# Refining an antibody Fv against a Bradyrhizobium DUF6894 protein

Target, a DUF6894 domain-containing protein from Bradyrhizobium: MPRFHFDIHEDSRLIKDEDGQNFANVEGARKEAMLTGTSIAREAFVAGRADHVVVDVREDEQTPCLRISIRLEVQELAGDQPRTIA

Starting antibody Fv: VH: QITLKESGPTLVKPTQTLTLTCTFSGFSLSNDNIGISWIRQPPGKALEWLASIGGNGNTRNNPSLKSRLTVTKDTSKNQVVLTMTNMDPVDTATYYCARRLRISPFIYIFDIWGQGTLVTVSS VL: DIQMTQSPSSLSTSVGDRVTITCRASQDIYYALAWYQQKPGKAPKLLIYAADTLESGVASRFSGSGSGTDFTFTISSLQPEDVATYFCQQNLDSPATFGQGTKLEIK

The two are predicted to dock like this:
């Protein structure tokens, strides 16, 4: 069973996955990266700590195999404002 | 039934090397998603993680104790062995082995623990 | 190292009462938190992982909540068998670290 490592990037913070996790193939690792990435992104985005989370997946410690990138955009829309006449 | 049991000396003198064995049953160390960790608890103090070894033989040691710790396994005997050098009275604690499961990158747990063994370090 | 601080250090309350224990991490650990129960002279028992997920076979009166740095463990209605010390544990970064524990007693 190959071993995959899931490094998490949140703005300037890097959490390196030194232990790794065994999956039958890259498809299992892809699904895990998506689940973990969206869970981390939900926490970070709602807390206002980041608007971009990346999961970098490495096979057998060294071989990059995929990157999951999750971004939040919040656009404030202007509303009508009453005018004050003095 | 999953069990873990610590065995080894209960009294050691300062500067001696402690060797503890964890004997487990009811599961296999088939890959690094499953491992054995050593965790200690000094009297009246917090638990402290010491070291782990995974099914593929990958090891991790607490950096604060790294040079003092060696963890090995004997898969044929279902045993994991902790060796800790240069024991000191501050190392007096109950020593546990526990099964470590890695479910996902941020979800690893110590789900089954041994009963623990008290190791006293004194002259 | 990520420091885990629990509050209160001890607690005495009545059967049927709601119990709340808090755990604070020195840095953001997202949801990477577990709760354990340890009865006197016994090994710790895992109750909750991933901040809010109950381990199989654990009574539903136990629950966890929180994320980031502030976490809460709750017993909805205290039972006599719940007398124990409770620990939080972070597993975001090595070394894994534990709170100092909260000793729970019944009046």
């Amino acid at each position: 069973m190959p071993r995959f490592h899931f490094d998490i990037h949140e703005d300037s913070r890097l959490i390196k996955d030194e232990d790794g996790q065994n999956f039958a193939n890259v498809e299992g690792a892809r699904k895990e990266a998506m689940l973990t990435g969206t869970s981390i992104a939900r926490e970070a985005f709602v807390a206002g700590r980041a608007d971009h989370v990346v999961v970098d997946v490495r096979e057998d410690e060294q071989t990059p195999c995929l990157r999951i990138s999750i971004r939040l955009e919040v656009q404030e829309l202007a509303g009508d404002q009453p005018r004050t006449i003095a | 039934q999953i069990t873990l049991k610590e065995s080894g000396p209960t009294l050691v003198k300062p500067t001696q090397t402690l060797t503890l064995t964890c004997t487990f049953s009811g599961f296999s160390l088939s890959n690094d998603n499953i491992g054995i960790s050593w965790i200690r608890q000094p009297p009246g103090k917090a638990l402290e993680w010491l070291a782990s070894i995974g099914g593929n033989g990958n090891t991790r040691n607490n950096p604060s104790l790294k040079s003092r710790l060696t963890v090995t396994k004997d898969t044929s005997k279902n045993q994991v062995v902790l060796t800790m050098t240069n024991m000191d009275p501050v190392d007096t604690a109950t020593y546990y082995c526990a099964r470590r499961l890695r479910i996902s990158p941020f979800i690893y747990i110590f789900d089954i623990w041994g009963q623990g063994t008290l190791v006293t370090v004194s002259s | 190292d990520i420091q885990m601080t629990q509050s209160p250090s001890s607690l005495s309350t009545s059967v049927g009462d709601r119990v709340t224990i808090t755990c604070r991490a020195s840095q953001d650990i997202y949801y990477a938190l577990a709760w354990y129960q340890q009865k006197p002279g016994k090994a710790p028992k895992l109750l909750i992982y991933a901040a809010d997920t109950l381990e199989s076979g654990v009574a539903s009166r136990f629950s966890g909540s929180g994320s980031g740095t502030d976490f809460t463990f709750t017993i909805s209605s205290l039972q006599p068998e719940d007398v124990a010390t409770y620990f939080c544990q972070q597993n975001l970064d090595s070394p894994a670290t534990f709170g100092q524990g909260t000793k729970l007693e019944i009046k």

The site combines a hydrophobic patch, formed by strand residues Phe6, Ile8 and Ile15 and helix residue Ile40, with an acidic loop that runs through Asp17, Glu18 and Asp19 and on to Asn22. Other charged groups nearby include Arg3, Glu10, Arg13, Glu32, Glu43 and Arg49.

Antibody residues carry H: or L: for the heavy or light chain, and target residues have no prefix. Numbering is sequential along each chain. All structures and binding effects here are computed with a model, not measured.

Round 1. Q: What does H:N31T/H:R60L, in CDR-H1 and CDR-H2, do to the starting design? A: Predicted affinity is essentially unchanged, so the start remains the running best. H:Thr31 lacks the asparagine's contact with Asn22. H:Leu60 gives up the arginine's salt bridge to Asp19 but rests against Glu18 and Asp19, which suggests that this bridge is dispensable.

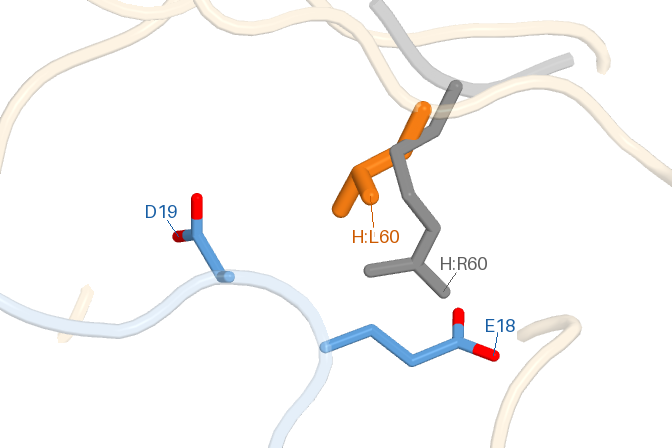
H:R60L beside Glu18 and Asp19, with the old side chain in gray, the new one in orange and target residues in blue. Here and below, any dashes link polar atoms that lie close in one sampled model; the discussion ignores those that don't recur across predictions.

Round 2. Q: How does H:N33T/L:Y30N, in the first CDR of each chain, fare? A: Predicted affinity decreases, and the pair is dropped. H:Thr33 loses the asparagine's hydrogen bond to the Asn22 backbone. L:Asn30 still hydrogen-bonds to Glu10 and adds a bond to Arg49, but it no longer covers Ile15 and Ile40 as the tyrosine ring does. Uncovering that nonpolar surface is a plausible cost, though either change could be responsible.

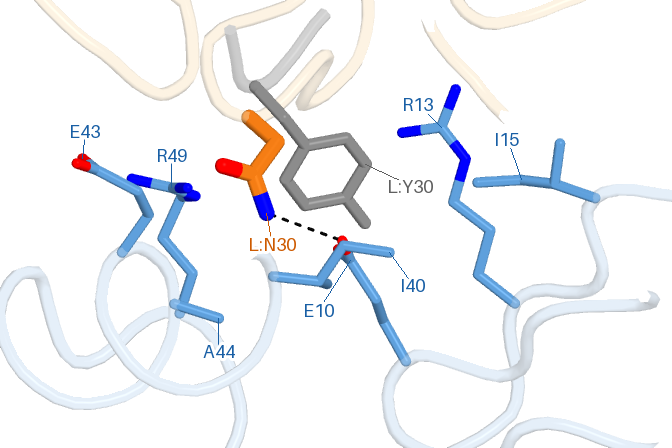
L:Y30N among target residues including Glu10, Ile15, Ile40 and Arg49.

Round 3. Q: What follows from H:G54L/H:N58K/H:I107V, in CDR-H2 and CDR-H3? A: Predicted affinity increases, making this the running best. H:Leu54 lays a side chain against Asp19 where glycine has none to offer. H:Asn58 only grazes Arg3, whereas the longer, positive lysine forms a salt bridge with Glu61. Neither H:Ile107 nor its replacement holds a steady contact. The CDR-H2 contacts may explain the gain, but their effects are not separated.

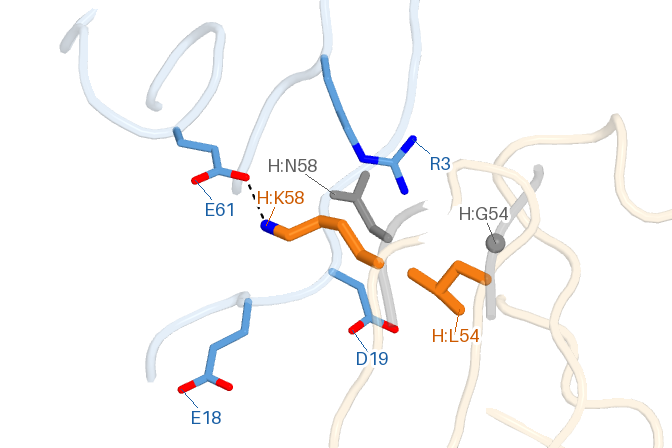
H:N58K and H:G54L with Arg3, Glu18, Asp19 and Glu61.

Round 4. Q: What about H:S30N/H:R60L/L:A32F/L:D52N, spread over the first two CDRs of both chains? A: The set is predicted to stabilize the complex and is carried forward. L:Phe32 reaches Ile40, which alanine does not, giving the hydrophobic patch an aromatic partner. H:Leu60 stays against Glu18 but surrenders salt bridges to Glu18 and Asp19, while H:Lys58 gains a hydrogen bond to the Glu18 backbone. The other two positions remain off the target. Since H:R60L is also part of the neutral round 1, the phenylalanine is an attractive but unproven explanation.

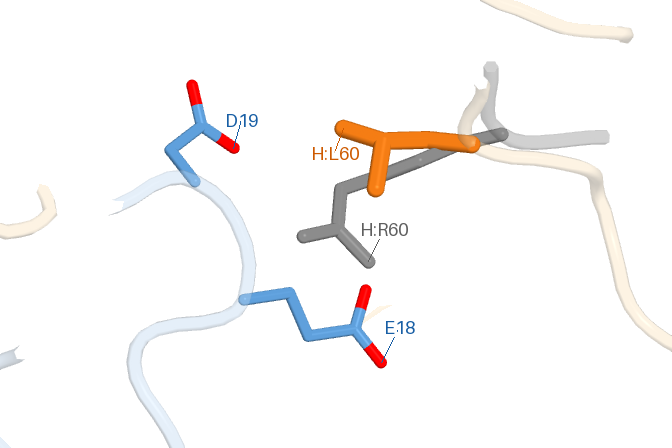
H:R60L next to Glu18 and Asp19.

Round 5. Q: How does the complex respond to H:D32E/H:N33R/H:P105G/L:L92Y, in CDR-H1, CDR-H3 and CDR-L3? A: Predicted affinity decreases sharply, and the running best stands. Beforehand, H:Asp32 engages Arg3 and Asn22, H:Asn33 brushes Gln21, H:Pro105 sits against Phe6 and Glu32, and L:Leu92 meets Ile15. The variant cannot be placed reliably, so its contacts are unknown. Trading rigid proline for flexible glycine may loosen CDR-H3, but that is conjecture.

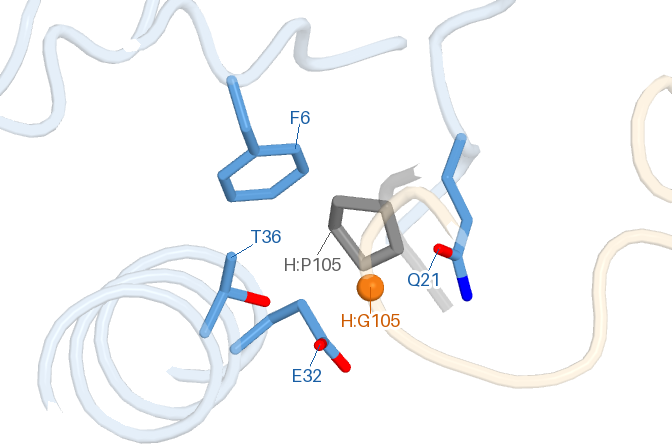
H:P105G laid onto the earlier design's pose, near Phe6, Gln21, Glu32 and Thr36.

Round 6. Q: What is the effect of H:F110L/L:N91T, in the third CDR of each chain? A: Predicted affinity increases, and both changes are kept. Neither position has a steady target contact before or after. Elsewhere, L:Asp93 comes to lie against Ile15, and H:Asp32 loses a backbone hydrogen bond to Arg3. The loops may settle differently, but the contacts do not clearly explain the result.

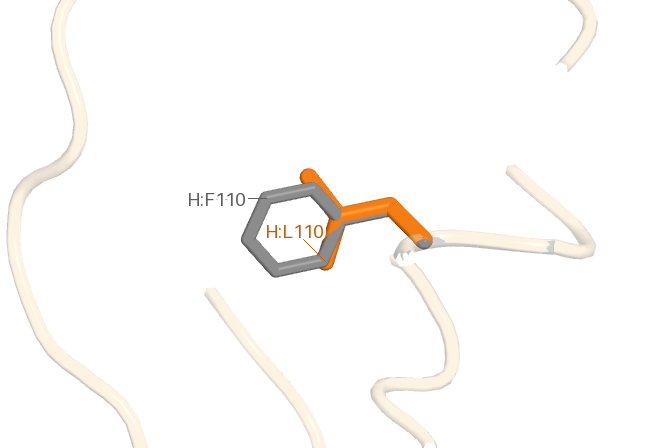
H:F110L, with no target residue close enough to draw.

Round 7. Q: Where does H:N33G/L:D93Q/L:A96W, in CDR-H1 and CDR-L3, lead? A: It is predicted to stabilize the complex and becomes the running best. H:Gly33 sheds a faint contact with Gln21, L:Gln93 skims Leu14 where the aspartate lies against Ile15, and L:Trp96 is as detached from the target as the alanine. These contacts offer no explanation. Removing a negative charge near an acidic site might help, as might altered packing within the antibody.

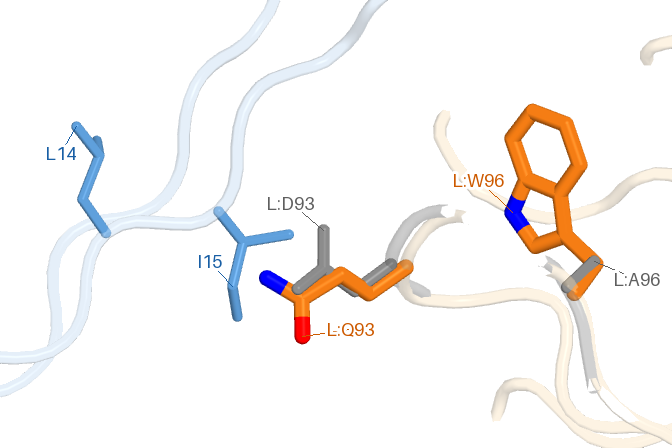
L:D93Q and L:A96W with Leu14 and Ile15.

Round 8. Q: What happens with H:L54K/H:R100H/L:D28E, in CDR-H2, CDR-H3 and CDR-L1? A: Predicted affinity decreases, so the round 7 design stays. H:Lys54 keeps the leucine's contact with Asp19 and adds a salt bridge, but H:His100 loses the arginine's bridge to that same residue. L:Glu28 preserves the aspartate's bonds to Arg13 and Arg49. Histidine is shorter than arginine and mostly uncharged, and the new lysine may be an inadequate substitute.

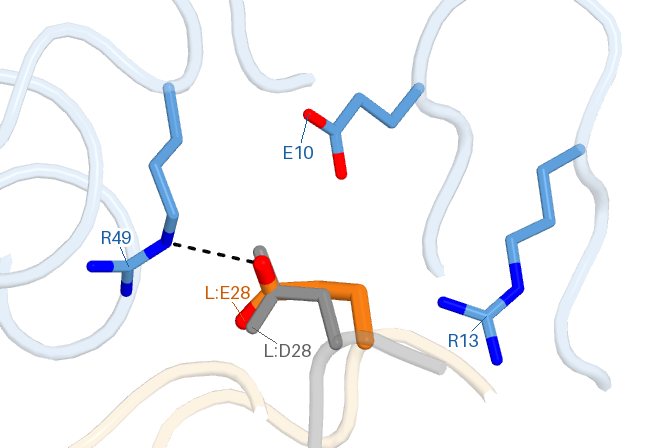
L:D28E with Glu10, Arg13 and Arg49.

Round 9. Q: How does H:L60H/H:I103L/L:Y31F, in those same three loops, compare? A: Predicted affinity holds about level, and the changes are not adopted. H:His60 keeps the Glu18 contact and adds a hydrogen bond to Asp19, while H:Leu103, like the isoleucine, has no steady partner. L:Phe31 covers Ser39, Ile40 and Glu43 just as tyrosine does, suggesting that the hydroxyl adds little against this helix.

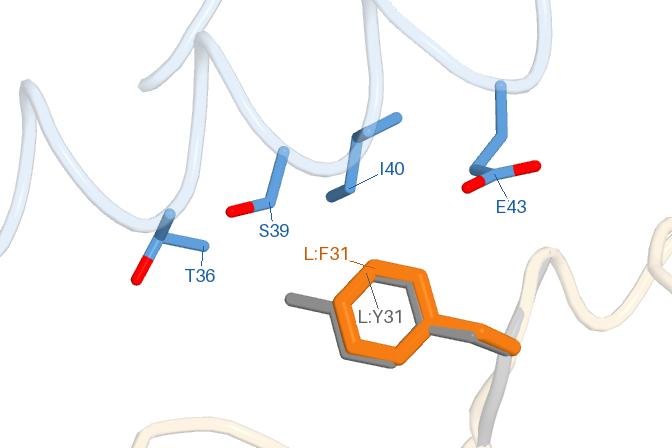
L:Y31F beside Thr36, Ser39, Ile40 and Glu43.

Round 10. Q: What comes of H:D32N/H:P105Y, in CDR-H1 and CDR-H3? A: The pair is predicted to destabilize the complex and is set aside. Neutral H:Asn32 retains Asn22 but loses the salt bridge to Arg3. H:Tyr105 touches more of the target than proline, adding Asp17, Gly20, Gln21, Phe23 and a hydrogen bond to the Phe4 backbone. Meanwhile H:Arg102 loses its bridge to Asp17, so the bulky ring may be gaining contacts at its neighbor's expense.

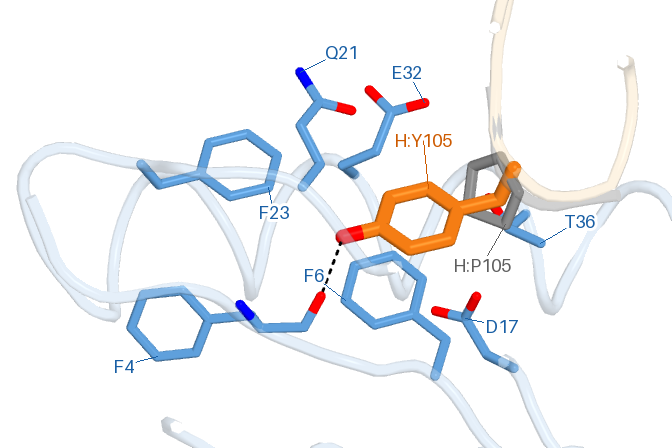
H:P105Y among target residues including Phe4, Phe6, Asp17, Phe23 and Glu32.

Round 11. Q: What does H:F106S/L:Y31R, in CDR-H3 and CDR-L1, do? A: It brings a large decrease in predicted affinity and is discarded. H:Phe106 lies across Ile8, Ile15, Lys16 and Asp17, whereas the small, polar serine hardly reaches the isoleucines. L:Arg31 gains a hydrogen bond to Ser39 and a salt bridge to Glu43 but lacks the tyrosine's contact with Ile40. Both changes take rings off the hydrophobic patch, and the new polar bonds apparently cannot compensate.

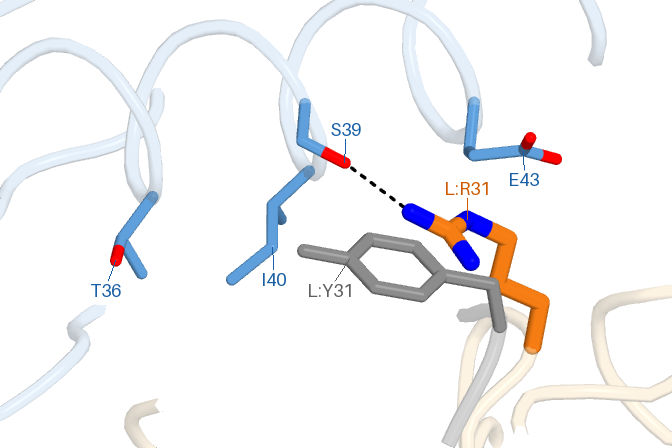
L:Y31R with Thr36, Ser39, Ile40 and Glu43.

Round 12. Q: And H:R102V/L:Y30F/L:Y31L, again in CDR-H3 and CDR-L1? A: Predicted affinity decreases, leaving the running best in place. H:Val102 still touches Asp19 and Gln21, but cannot reproduce arginine's salt bridge to Asp17 or its hydrogen bonds to Gln21 and the Gly20 backbone. L:Phe30 keeps a ring on Ile40 but has no hydroxyl to offer Glu10, and L:Leu31 reduces the tyrosine's broad helix contact to a glancing one with Ser39. Any of these losses could contribute.

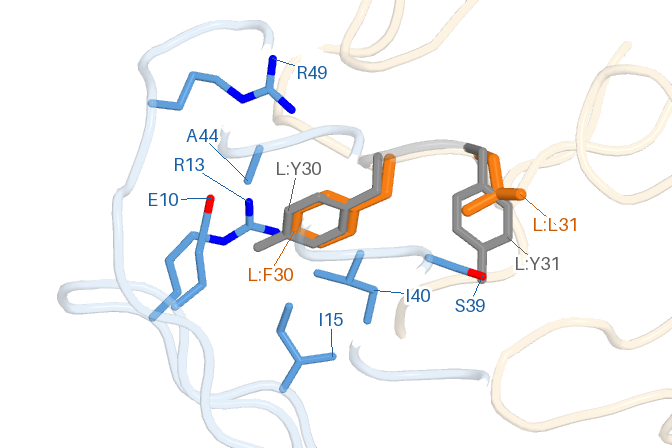
L:Y30F and L:Y31L near target residues including Glu10, Ile15, Ser39 and Ile40.

Round 13. Q: How does H:F106H/H:Y108K/L:D28E/L:L92D, across CDR-H3, CDR-L1 and CDR-L3, turn out? A: It is predicted to destabilize the complex greatly and is not kept. H:His106 stays on Ile8 and Ile15 and bonds to the Phe6 backbone. H:Lys108 keeps the tyrosine's Asp19 contact and adds a salt bridge to Asp17, L:Glu28 retains Arg13 and Arg49, and L:Asp92 still meets Ile15. The contacts alone do not explain so large a drop. Chemistry may: a polar ring and a carboxylate now face isoleucines, which offer little in return for stripping away their water.

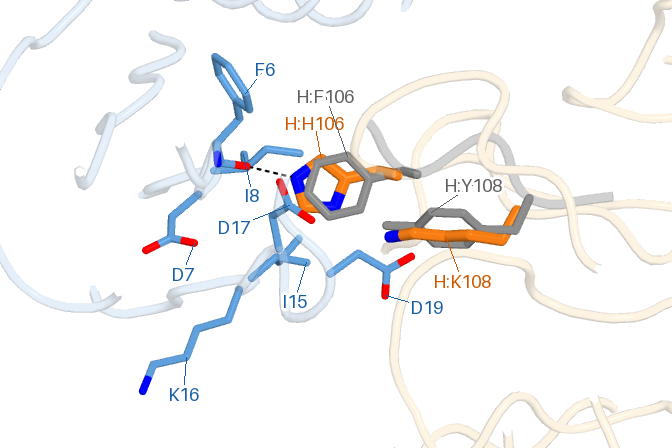
H:F106H and H:Y108K with target residues including Phe6, Ile8, Ile15, Asp17 and Asp19.

Round 14. Q: What results from H:R102S/H:P105A/L:S94R, in CDR-H3 and CDR-L3? A: Predicted affinity decreases, and the set is dropped. H:Ser102 is too short to replace arginine's network along the acidic loop, managing only faint contact with Asp19 and Gln21. H:Ala105 keeps proline's Phe6 contact and bonds to Glu32 through its backbone. L:Arg94 turns serine's marginal contact with Glu18 into a salt bridge. As in round 12, the loss of H:Arg102 is a reasonable suspect.

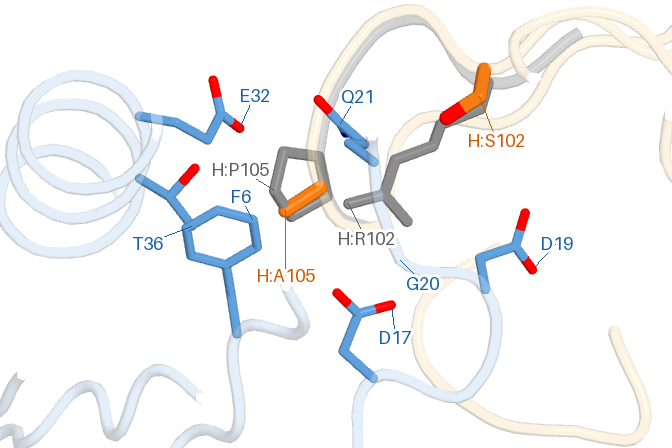
H:R102S and H:P105A near target residues including Phe6, Asp17, Asp19, Gln21 and Glu32.

Round 15. Q: What about H:P105D/L:S94I, in the same two loops? A: This pair is predicted to destabilize the complex, so the running best is unchanged. H:Asp105 keeps proline's contacts with Phe6 and Glu32 and hydrogen-bonds to Thr36, but it puts a negative charge close to Asp17 and Glu32. L:Ile94 leans on Glu18 more fully than serine. Repulsion among the acids probably contributes, although the isoleucine is not tested alone.

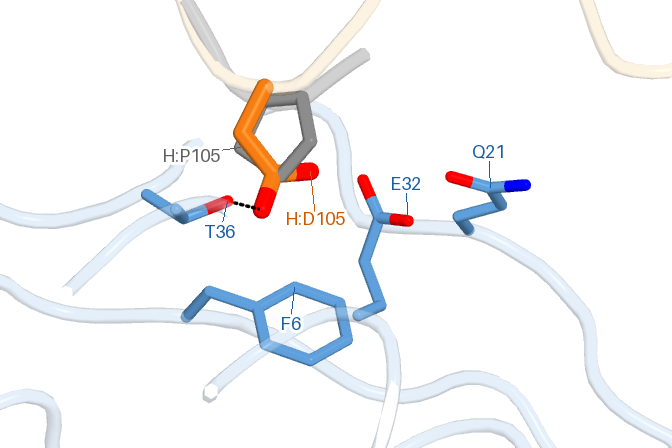
H:P105D with Phe6, Gln21, Glu32 and Thr36.

Round 16. Q: How does H:L60R/H:P105R/L:F32S, in CDR-H2, CDR-H3 and CDR-L1, perform? A: Predicted affinity decreases steeply, and none of it is retained. H:Arg60 regains the salt bridges to Glu18 and Asp19 that leucine lacks. H:Arg105 stays on Phe6 and forms bridges to Asp17 and Glu32. However, H:Arg102 loses its own Asp17 bridge and ends up near the like-charged Arg3, while L:Ser32 gives up the ring's contact with Ile40. Competition for Asp17 and lost hydrophobic cover may outweigh the added charge pairs.

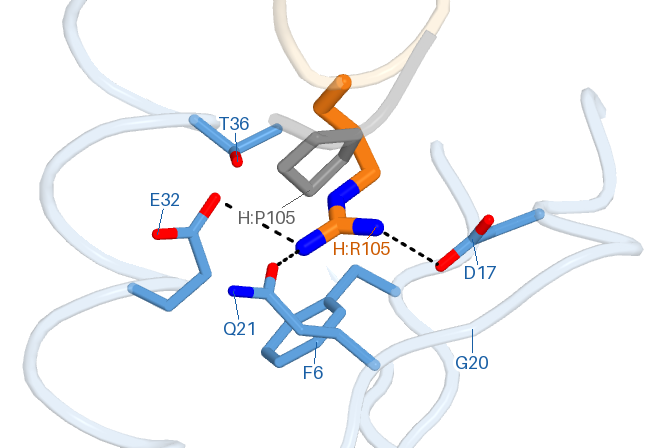
H:P105R among target residues including Phe6, Asp17, Gln21 and Glu32.

Round 17. Q: What is the effect of H:R102Y/L:Y30F/L:L92W, in CDR-H3, CDR-L1 and CDR-L3? A: Predicted affinity decreases, and the running best stands. H:Tyr102 lies along Asp19, Gly20 and Gln21 without arginine's salt bridge or hydrogen bonds. L:Phe30 keeps the tyrosine's packing but loses its bond to Glu10. L:Trp92 extends leucine's Ile15 contact to Ile8 and Ile40, yet the wider coverage does not appear to repay the missing polar interactions.

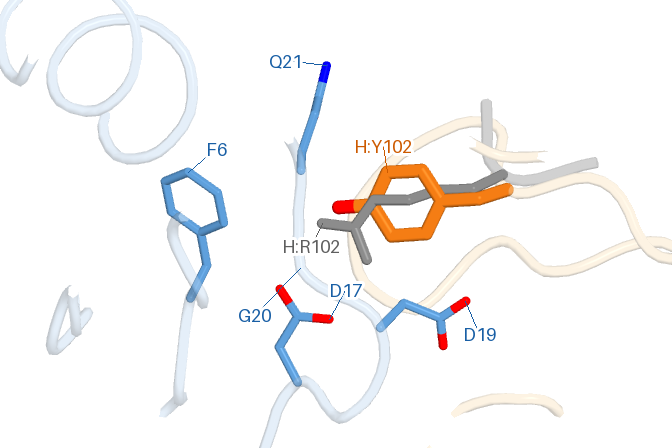
H:R102Y with Phe6, Asp17, Asp19, Gly20 and Gln21.

The best design overall is the one from round 7, whose predicted affinity is far above that of the start and whose interface is modelled with confidence. It combines the changes of rounds 3, 4, 6 and 7: H:S30N/H:N33G/H:G54L/H:N58K/H:R60L/H:I107V/H:F110L and L:A32F/L:D52N/L:N91T/L:D93Q/L:A96W.

Its sequence: VH: QITLKESGPTLVKPTQTLTLTCTFSGFSLNNDGIGISWIRQPPGKALEWLASILGNGKTLNNPSLKSRLTVTKDTSKNQVVLTMTNMDPVDTATYYCARRLRISPFVYILDIWGQGTLVTVSS VL: DIQMTQSPSSLSTSVGDRVTITCRASQDIYYFLAWYQQKPGKAPKLLIYAANTLESGVASRFSGSGSGTDFTFTISSLQPEDVATYFCQQTLQSPWTFGQGTKLEIK

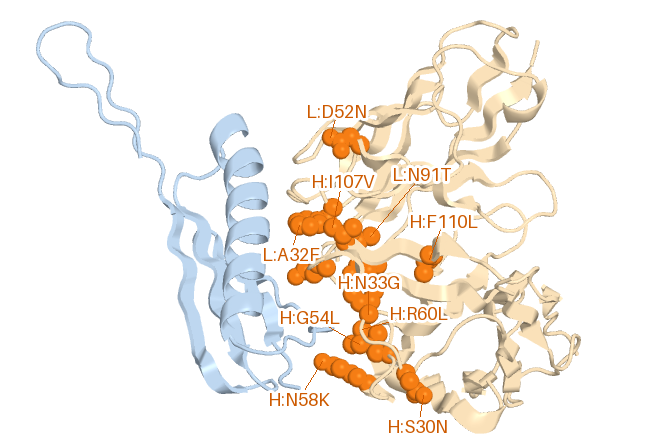
The whole final complex, with the target in pale blue, the antibody in pale orange and side chains that differ from the start as orange spheres.

What does this target want from a binder? Every round changes several residues, so preferences at single positions are inferences. Over the hydrophobic patch, the predictions favor nonpolar and aromatic side chains: H:Phe106 on Ile8 and Ile15, L:Leu92 on Ile15, and L:Tyr30, L:Tyr31 and L:Phe32 around Ile40. L:Tyr30 also bonds to Glu10, whereas phenylalanine seems adequate in place of L:Tyr31. Against Phe6 they favor compact, rigid H:Pro105, as every set that replaces it lowers predicted affinity.

Along the acidic loop, the predictions favor well-placed positive charges: H:Arg102 at Asp17, H:Arg100 at Asp19, and H:Lys58 between the Glu18 backbone and Glu61. H:Leu54 and H:Leu60 serve there without a charge. At the edges, acidic H:Asp32 and L:Asp28 pair with Arg3 and Arg49.

The predictions disfavor small or strongly polar residues on the isoleucines, an acid beside Asp17 and Glu32, and bulky neighbors that disturb H:Arg102. Extra salt bridges do not rescue the variants that give up these core features. The predicted gains come from keeping the core intact and changing the positions around it, including some with no steady target contact.